# Nanobody changes at an acidic, partly hydrophobic site on a DUF4176 protein

This site, on a DUF4176 domain-containing protein from an unclassified Sarcina, posed a mixed chemical problem. Acidic side chains and exposed backbone lay beside leucines and methionines, so a binder had to cover nonpolar surface without stranding polar groups. All structures and binding effects described here were predicted, and none was measured.

Target: MVKWNGLLPLGSIVLLNGSDKRMQIIGQVQADAVTHKVYDYAAVPFPEGYIDENELAMFQHEDIRLINAIGHLDDGEWEALAHLKELRDDLREGRVTVEELLERRGHTNV

Starting nanobody: QVQLVESGGGLVQAGGSLRLSCAASGSSFSFFSTGWYRQAPGKQRELVAAITISSGIKYADSVKGRFTLSRDNAKNTVYLQMNSLKPEDTAVYYCNVGGYTGYWGQGTQVTVSS

Modelled complex:
């Protein structure tokens, strides 16, 4: 497990356990819409980028064996990461449900 | 490095069944989509079945109702149950992890005789 306090920023490039394919983080605290399993990260192959869902990876921080690059960090990104860490903790402890998460991210109206 | 090992191919009579297996070493399938492609002589490689990252299963129209894809995460293995085999199912079957930019097995020959 790679040590990092909280979640990696968007754009970070990592290697996963048992893989030598570079993956670039494009999302954090993502839910599988079918199983409702929550993942710390969604990533695309680097440098290819997004192609389609077959090339995506979804994983937890503990699945990272190496951080090749840290994405851009500024005050706004640090604040966003703090909020995402809080959301991740709330989901893990049942204070927020996966259905609430999907509603907040997908649709806010009628 | 991910290594994919296919097994279960062979020669079978039309109407018969085969079960293909693909075991991954060194990585969990749960990070990536997984599935099977096939390539017949003189044709392009085509998708047969895949478990997508959203855990949906996608099948080629030509195999729906006859083939069943399943996954055993504890064994890090994906299976393709092929029933009611037809001569046109004859091809090299490739295990795949992570789509076209991901990892490919070496392939296993399936031959369906009439």
């Amino acid at each position: 497990m790679v040590k990092w306090n909280g979640l990696l920023p968007l754009g970070s490039i990592v290697l996963l356990n048992g893989s030598d394919k570079r993956m670039q983080i494009i999302g954090q605290v993502q839910a599988d819409a079918v199983t409702h399993k929550v993942y710390d990260y969604a990533a695309v192959p680097f440098p290819e980028g997004y192609i389609d869902e077959n090339e995506l990876a979804m994983f937890q921080h503990e699945d990272i064996r190496l951080i090749n690059a840290i994405g851009h960090l500024d005050d706004g990104e640090w604040e966003a990461l703090a909020h995402l860490k809080e959301l991740r903790d709330d989901l893990r402890e049942g204070r927020v449900t996966v259905e609430e998460l999907l509603e907040r991210r997908g649709h806010t109206n009628v | 490095q991910v290594q994919l090992v296919e097994s279960g191919g062979g020669l079978v009579q039309a109407g018969g069944s085969l079960r293909l297996s693909c075991a991954a070493s060194g990585s969990s399938f749960s990070f990536f989509s997984t599935g099977w492609y096939r390539q017949a002589p003189g044709k392009q490689r085509e998708l047969v079945a895949a478990i997508t990252i959203s855990s949906g299963i996608k099948y080629a129209d030509s195999v729906k109702g006859r083939f069943t894809l399943s996954r055993d995460n504890a064994k890090n293995t994906v299976y393709l149950q092929m029933n009611s085999l037809k001569p046109e199912d004859t091809a090299v079957y490739y295990c795949n992890v992570g789509g076209y930019t991901g990892y490919w097995g070496q392939g296993t020959q399936v031959t369906v005789s009439s």

Numbering runs sequentially along each chain, not by an antibody scheme. Every change was made in the nanobody, and each variant was compared with the template, the best design up to that point.

## 1. G26Q + G98Y

With G26Q + G98Y, the nanobody was expected to be a weaker binder. G26 in CDR1 had made no lasting contact, while G98 in CDR3 had grazed target N54 and E55. The variant could not be placed reliably, so crowding by tyrosine was only a possible cause.

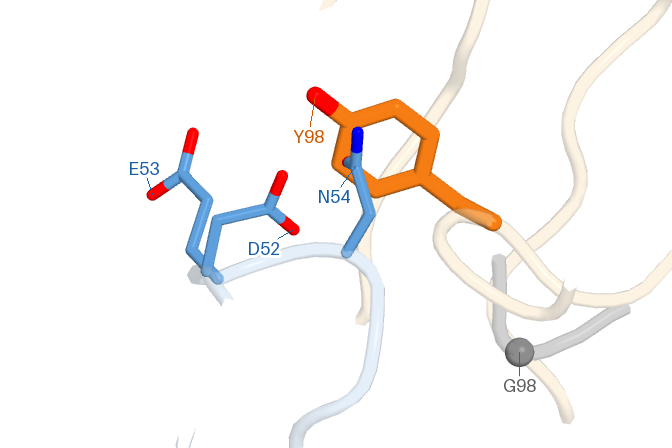
G98Y laid onto the template's pose near target D52, E53 and N54, with the old side chain gray, the new one orange and target residues blue. Only one of the repeated predictions is pictured each time, with dashes for its possible hydrogen bonds; a bond that most other predictions lack is treated as absent in the text.

## 2. T52A + Y103K

T52A + Y103K was expected to bind about as well as the template, which stayed in place. Alanine in CDR2 rested against target E53 as threonine had. Lysine in CDR3 gave up the tyrosine's contacts with target S19, D20 and K21, suggesting that these were dispensable here.

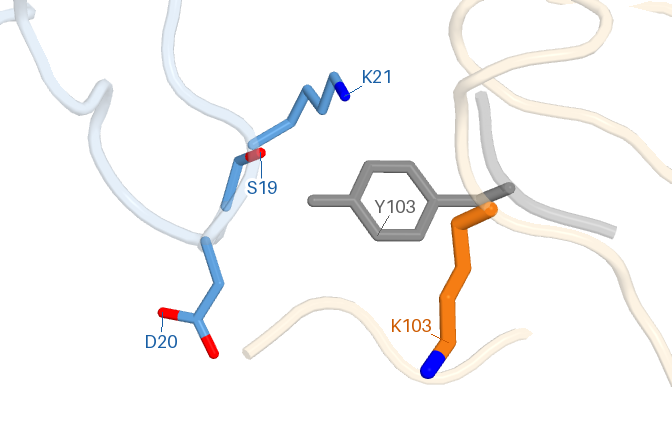
Y103K beside target S19, D20 and K21.

## 3. S33K + S55N

A weaker binder was expected from S33K + S55N. S33 in CDR1 had nestled against target N54 and hydrogen-bonded to its backbone, whereas S55 in CDR2 had no persistent partner. Lysine may have fitted that close spot poorly, but no dependable pose emerged to show it.

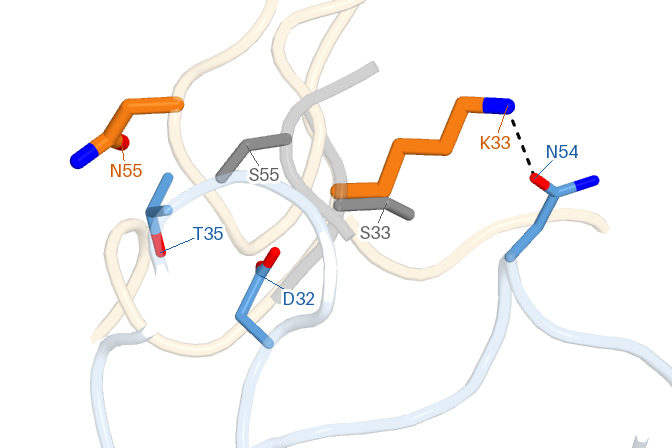
S33K + S55N with target D32, T35 and N54.

## 4. I53M + Y100S

I53M + Y100S was expected to be a stronger binder and became the template. In CDR2, isoleucine had touched target L56 and M58; the longer, flexible methionine reached Y39 and M58. In CDR3, serine kept the backbone hydrogen bond to target E55 and added a side-chain bond. Either gain may have outweighed the contacts lost with target L16 and K21.

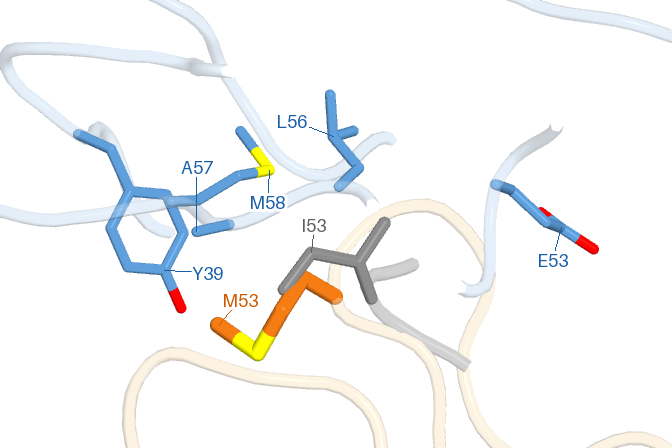
I53M among target Y39, E53, L56, A57 and M58.

## 5. F31S + T52R

The pair F31S + T52R gave what was expected to be a stronger binder, and both changes were carried forward. Serine in CDR1 surrendered the ring's packing on target L16 and D63 but kept the backbone pairing with M58, while binder F32 regained L16. Arginine formed a salt bridge with target E53, as binder S54 and K58 lost their bonds to it. That charge pairing plausibly helped, though it was not tested alone.

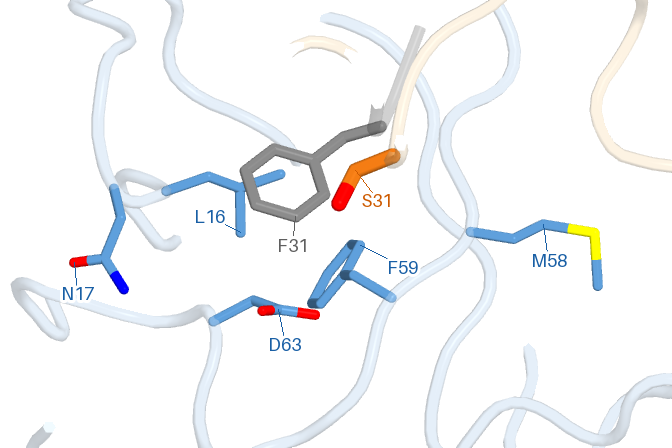
F31S near target L16, N17, M58, F59 and D63.

## 6. R52K + S100D

R52K + S100D was expected to be a much weaker binder. Lysine retained the salt bridge to target E53 and added a hydrogen bond to target N54, but binder S33 lost its bond to that residue's backbone. Aspartate kept the backbone bond to target E55 while replacing serine's side-chain bond with a nearby like charge. Either change could have been responsible.

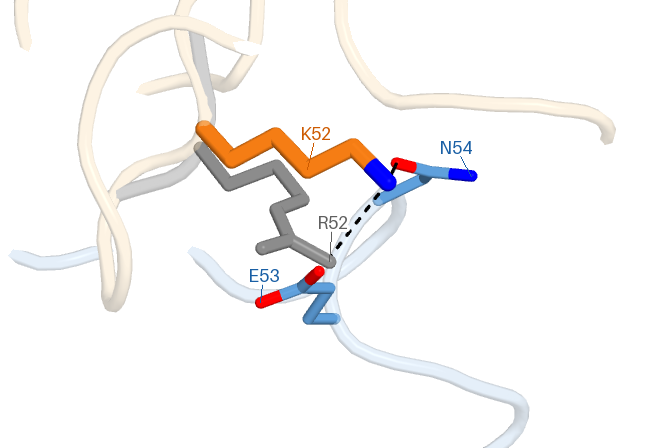
R52K beside target E53 and N54.

## 7. S54N + S100D

A stronger binder was expected from S54N + S100D, which became the template. Serine in CDR2 had only skimmed the surface; asparagine hydrogen-bonded with target D32 and the A33 backbone and lay against M58. Binder M53 also regained target L56, and binder S55 traded its hydrogen bond with E53 for packing. Aspartate again sat close to target E55, so that repulsion was apparently tolerable, casting suspicion on R52K in variant 6.

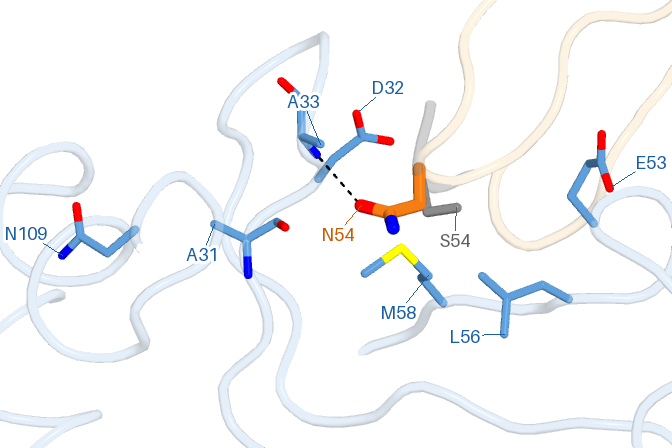
S54N among target A31, D32, A33, E53, L56, M58 and N109.

## 8. S27F + G99D

S27F + G99D was expected to be a far weaker binder. S27 in CDR1 had brushed target N17 and G18, and G99 in CDR3 had paired backbones with target N54. No trustworthy pose was found. An aspartate so near the target's acidic stretch might have disrupted the pairing, although the added phenylalanine could also have interfered.

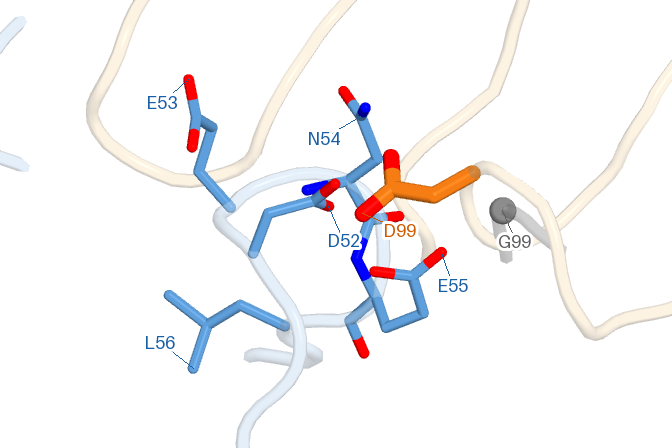
G99D laid onto the template's pose near target D52, E53, N54, E55 and L56.

## 9. S28T + S33N

With S28T + S33N, a much weaker binder was expected. Threonine in CDR1 kept serine's bond to the target N17 backbone and added packing on L16 and N17. Asparagine kept the contacts with target N54 and also bonded to the E53 backbone. These gains did not explain the result, but binder N54 and S55 lost their packing, hinting that a larger residue at 33 displaced CDR2.

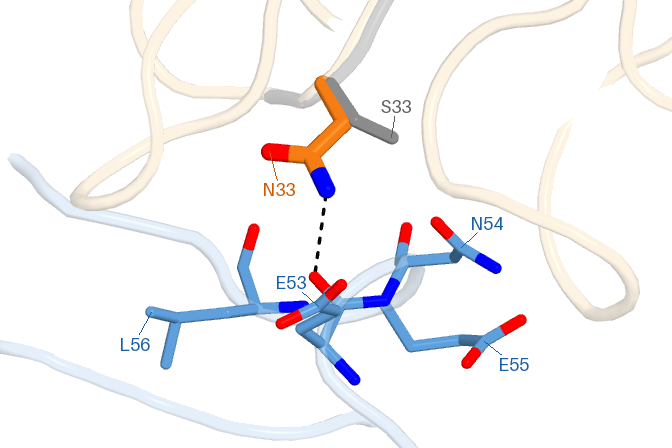
S33N beside target E53, N54, E55 and L56.

## 10. S28D + F32Y

S28D + F32Y was expected to be a weaker binder. Aspartate lost serine's bond to the target N17 backbone. Tyrosine still touched target L16 and A57 but no longer M23, perhaps because its hydroxyl suited this nonpolar patch poorly. Binder S33 also lost its hydrogen bond, and binder N54 its packing on target M58.

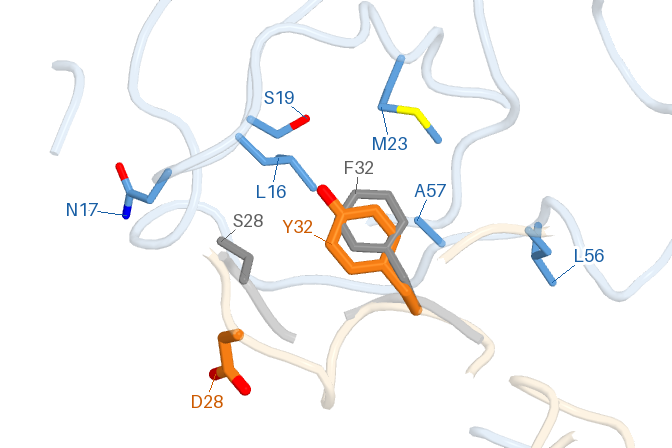
F32Y + S28D near target L16, N17, S19, M23, L56 and A57.

## 11. S28P + S30T

No real change in binding was expected from S28P + S30T, and the template was retained. Proline exchanged the bond to the target N17 backbone for packing on L16 and N17, suggesting that the bond was replaceable. Also in CDR1, threonine just grazed target Y39, where serine had had no regular partner.

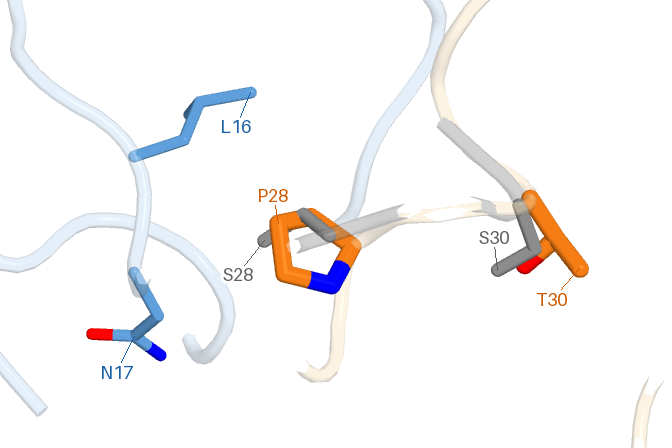
S28P + S30T with target L16 and N17.

## 12. M53I + N54K

M53I + N54K produced what was expected to be a far weaker binder. Isoleucine kept target L56 and M58 but lost Y39. Lysine abandoned target D32, A33 and M58 for E53, L56 and V110. The backbone of binder residues 53 to 55 now bonded to target E53, and binder S33 lost its hydrogen bond, suggesting a less favorable seating of the loops.

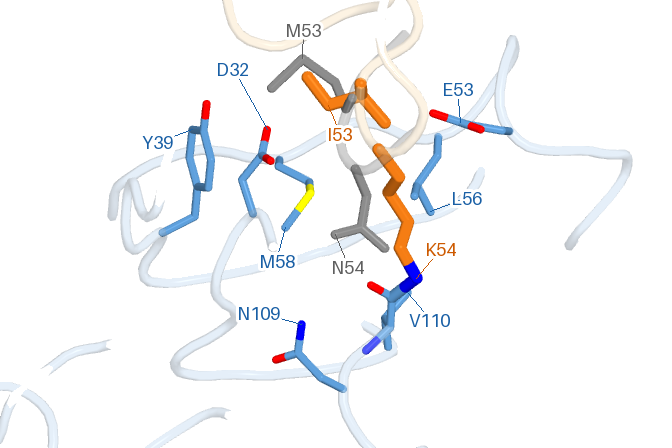
N54K + M53I among target D32, Y39, E53, L56, M58, N109 and V110.

## 13. R52T + N54F

A much weaker binder was expected from R52T + N54F. Threonine could not supply arginine's salt bridge to target E53, and phenylalanine lacked the amide that had suited the area around target D32 and A33. Without a credible pose, the two effects could not be separated.

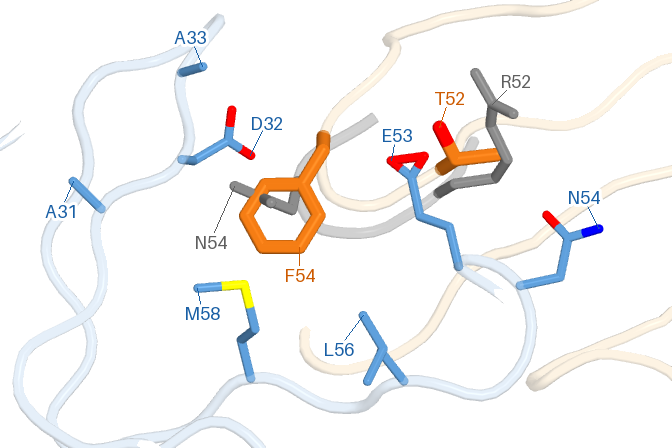
N54F + R52T near target A31, D32, A33, E53, N54, L56 and M58.

## 14. S55G + Y103V

S55G + Y103V was expected to be a far weaker binder and yielded no reliable pose. Serine had rested on target E53, and tyrosine had hydrogen-bonded to S19 and the D20 backbone. Since variant 2 had tolerated losing this tyrosine, the cause may have been a glycine-loosened CDR2 or something particular to valine.

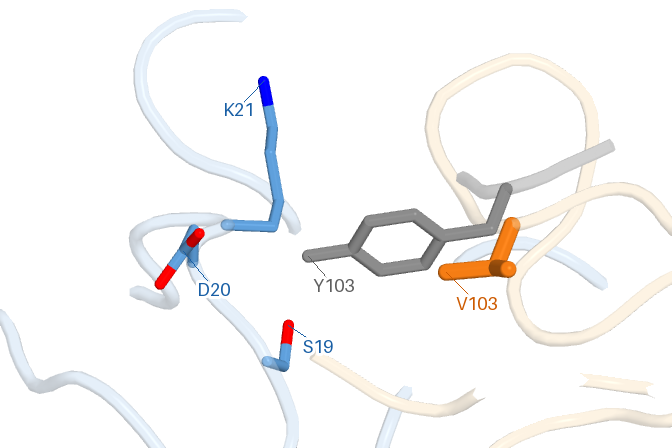
Y103V beside target S19, D20 and K21.

## 15. R52K + T101G

For R52K + T101G, the expectation was a much weaker binder. Lysine again kept the salt bridge to target E53 and bonded to target N54. Glycine in CDR3 traded threonine's packing on target E48 for a backbone bond to K21, while binder N54 and S55 lost their packing. Together with variant 6, this suggested that charge alone could not replace arginine, though R52K was never isolated.

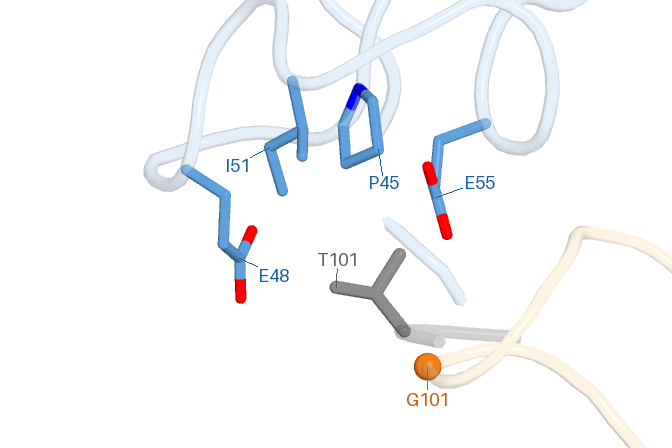
T101G near target P45, E48, I51 and E55.

## 16. N54F + D100S

N54F + D100S was expected to be a far weaker binder. Phenylalanine lay against target E53, L56 and M58 but lost the bonds to D32 and A33, and the CDR2 backbone bonded to E53 much as in variant 12. Serine restored the side-chain bond to target E55 seen in earlier templates, making the loss of asparagine the likelier cause.

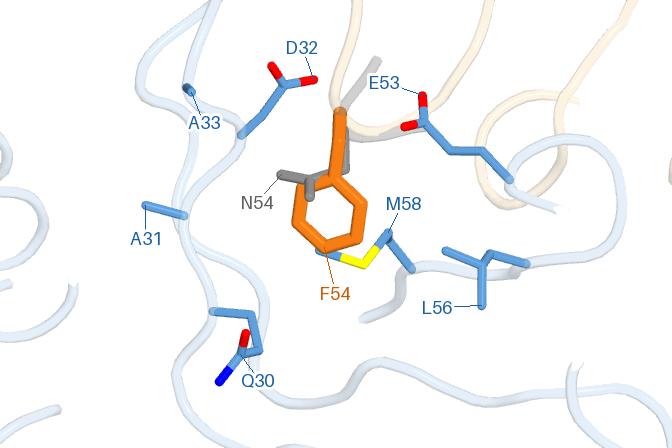
N54F among target Q30, A31, D32, A33, E53, L56 and M58.

## What the predictions favored

Variant 7 was the best overall, differing from the start by F31S + T52R + I53M + S54N + Y100D. It was expected to be a far stronger binder than the starting nanobody, although its modelled interface was only moderately certain.

Final nanobody: QVQLVESGGGLVQAGGSLRLSCAASGSSFSSFSTGWYRQAPGKQRELVAAIRMNSGIKYADSVKGRFTLSRDNAKNTVYLQMNSLKPEDTAVYYCNVGGDTGYWGQGTQVTVSS

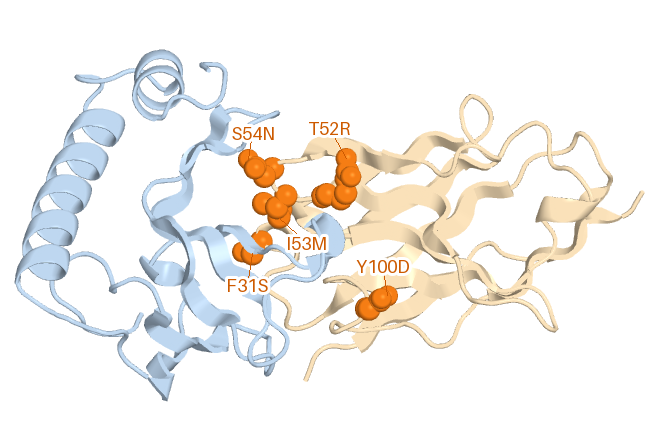
The final complex, with the target pale blue, the binder pale orange and side chains that differ from the start as orange spheres.

The predictions favored a CDR2 with arginine at 52 against target E53, methionine at 53 across target Y39, L56 and M58, and asparagine at 54 beside target D32 and A33. In CDR1, they favored phenylalanine at 32 on target L16, M23 and A57, and a small serine at 33 against target N54. Backbone bonds from binder 31, G99 and 100 to target M58, N54 and E55, respectively, completed the core. Serine sufficed at 31, and either serine or aspartate served at 100.

Binder positions 28 and 103 tolerated some substitutions. Because changes came in pairs, the warnings remained inferences: the predictions argued against lysine at 52, lysine or phenylalanine at 54, larger residues at 33, tyrosine at 32, and replacing the CDR3 glycines with bulky or acidic side chains.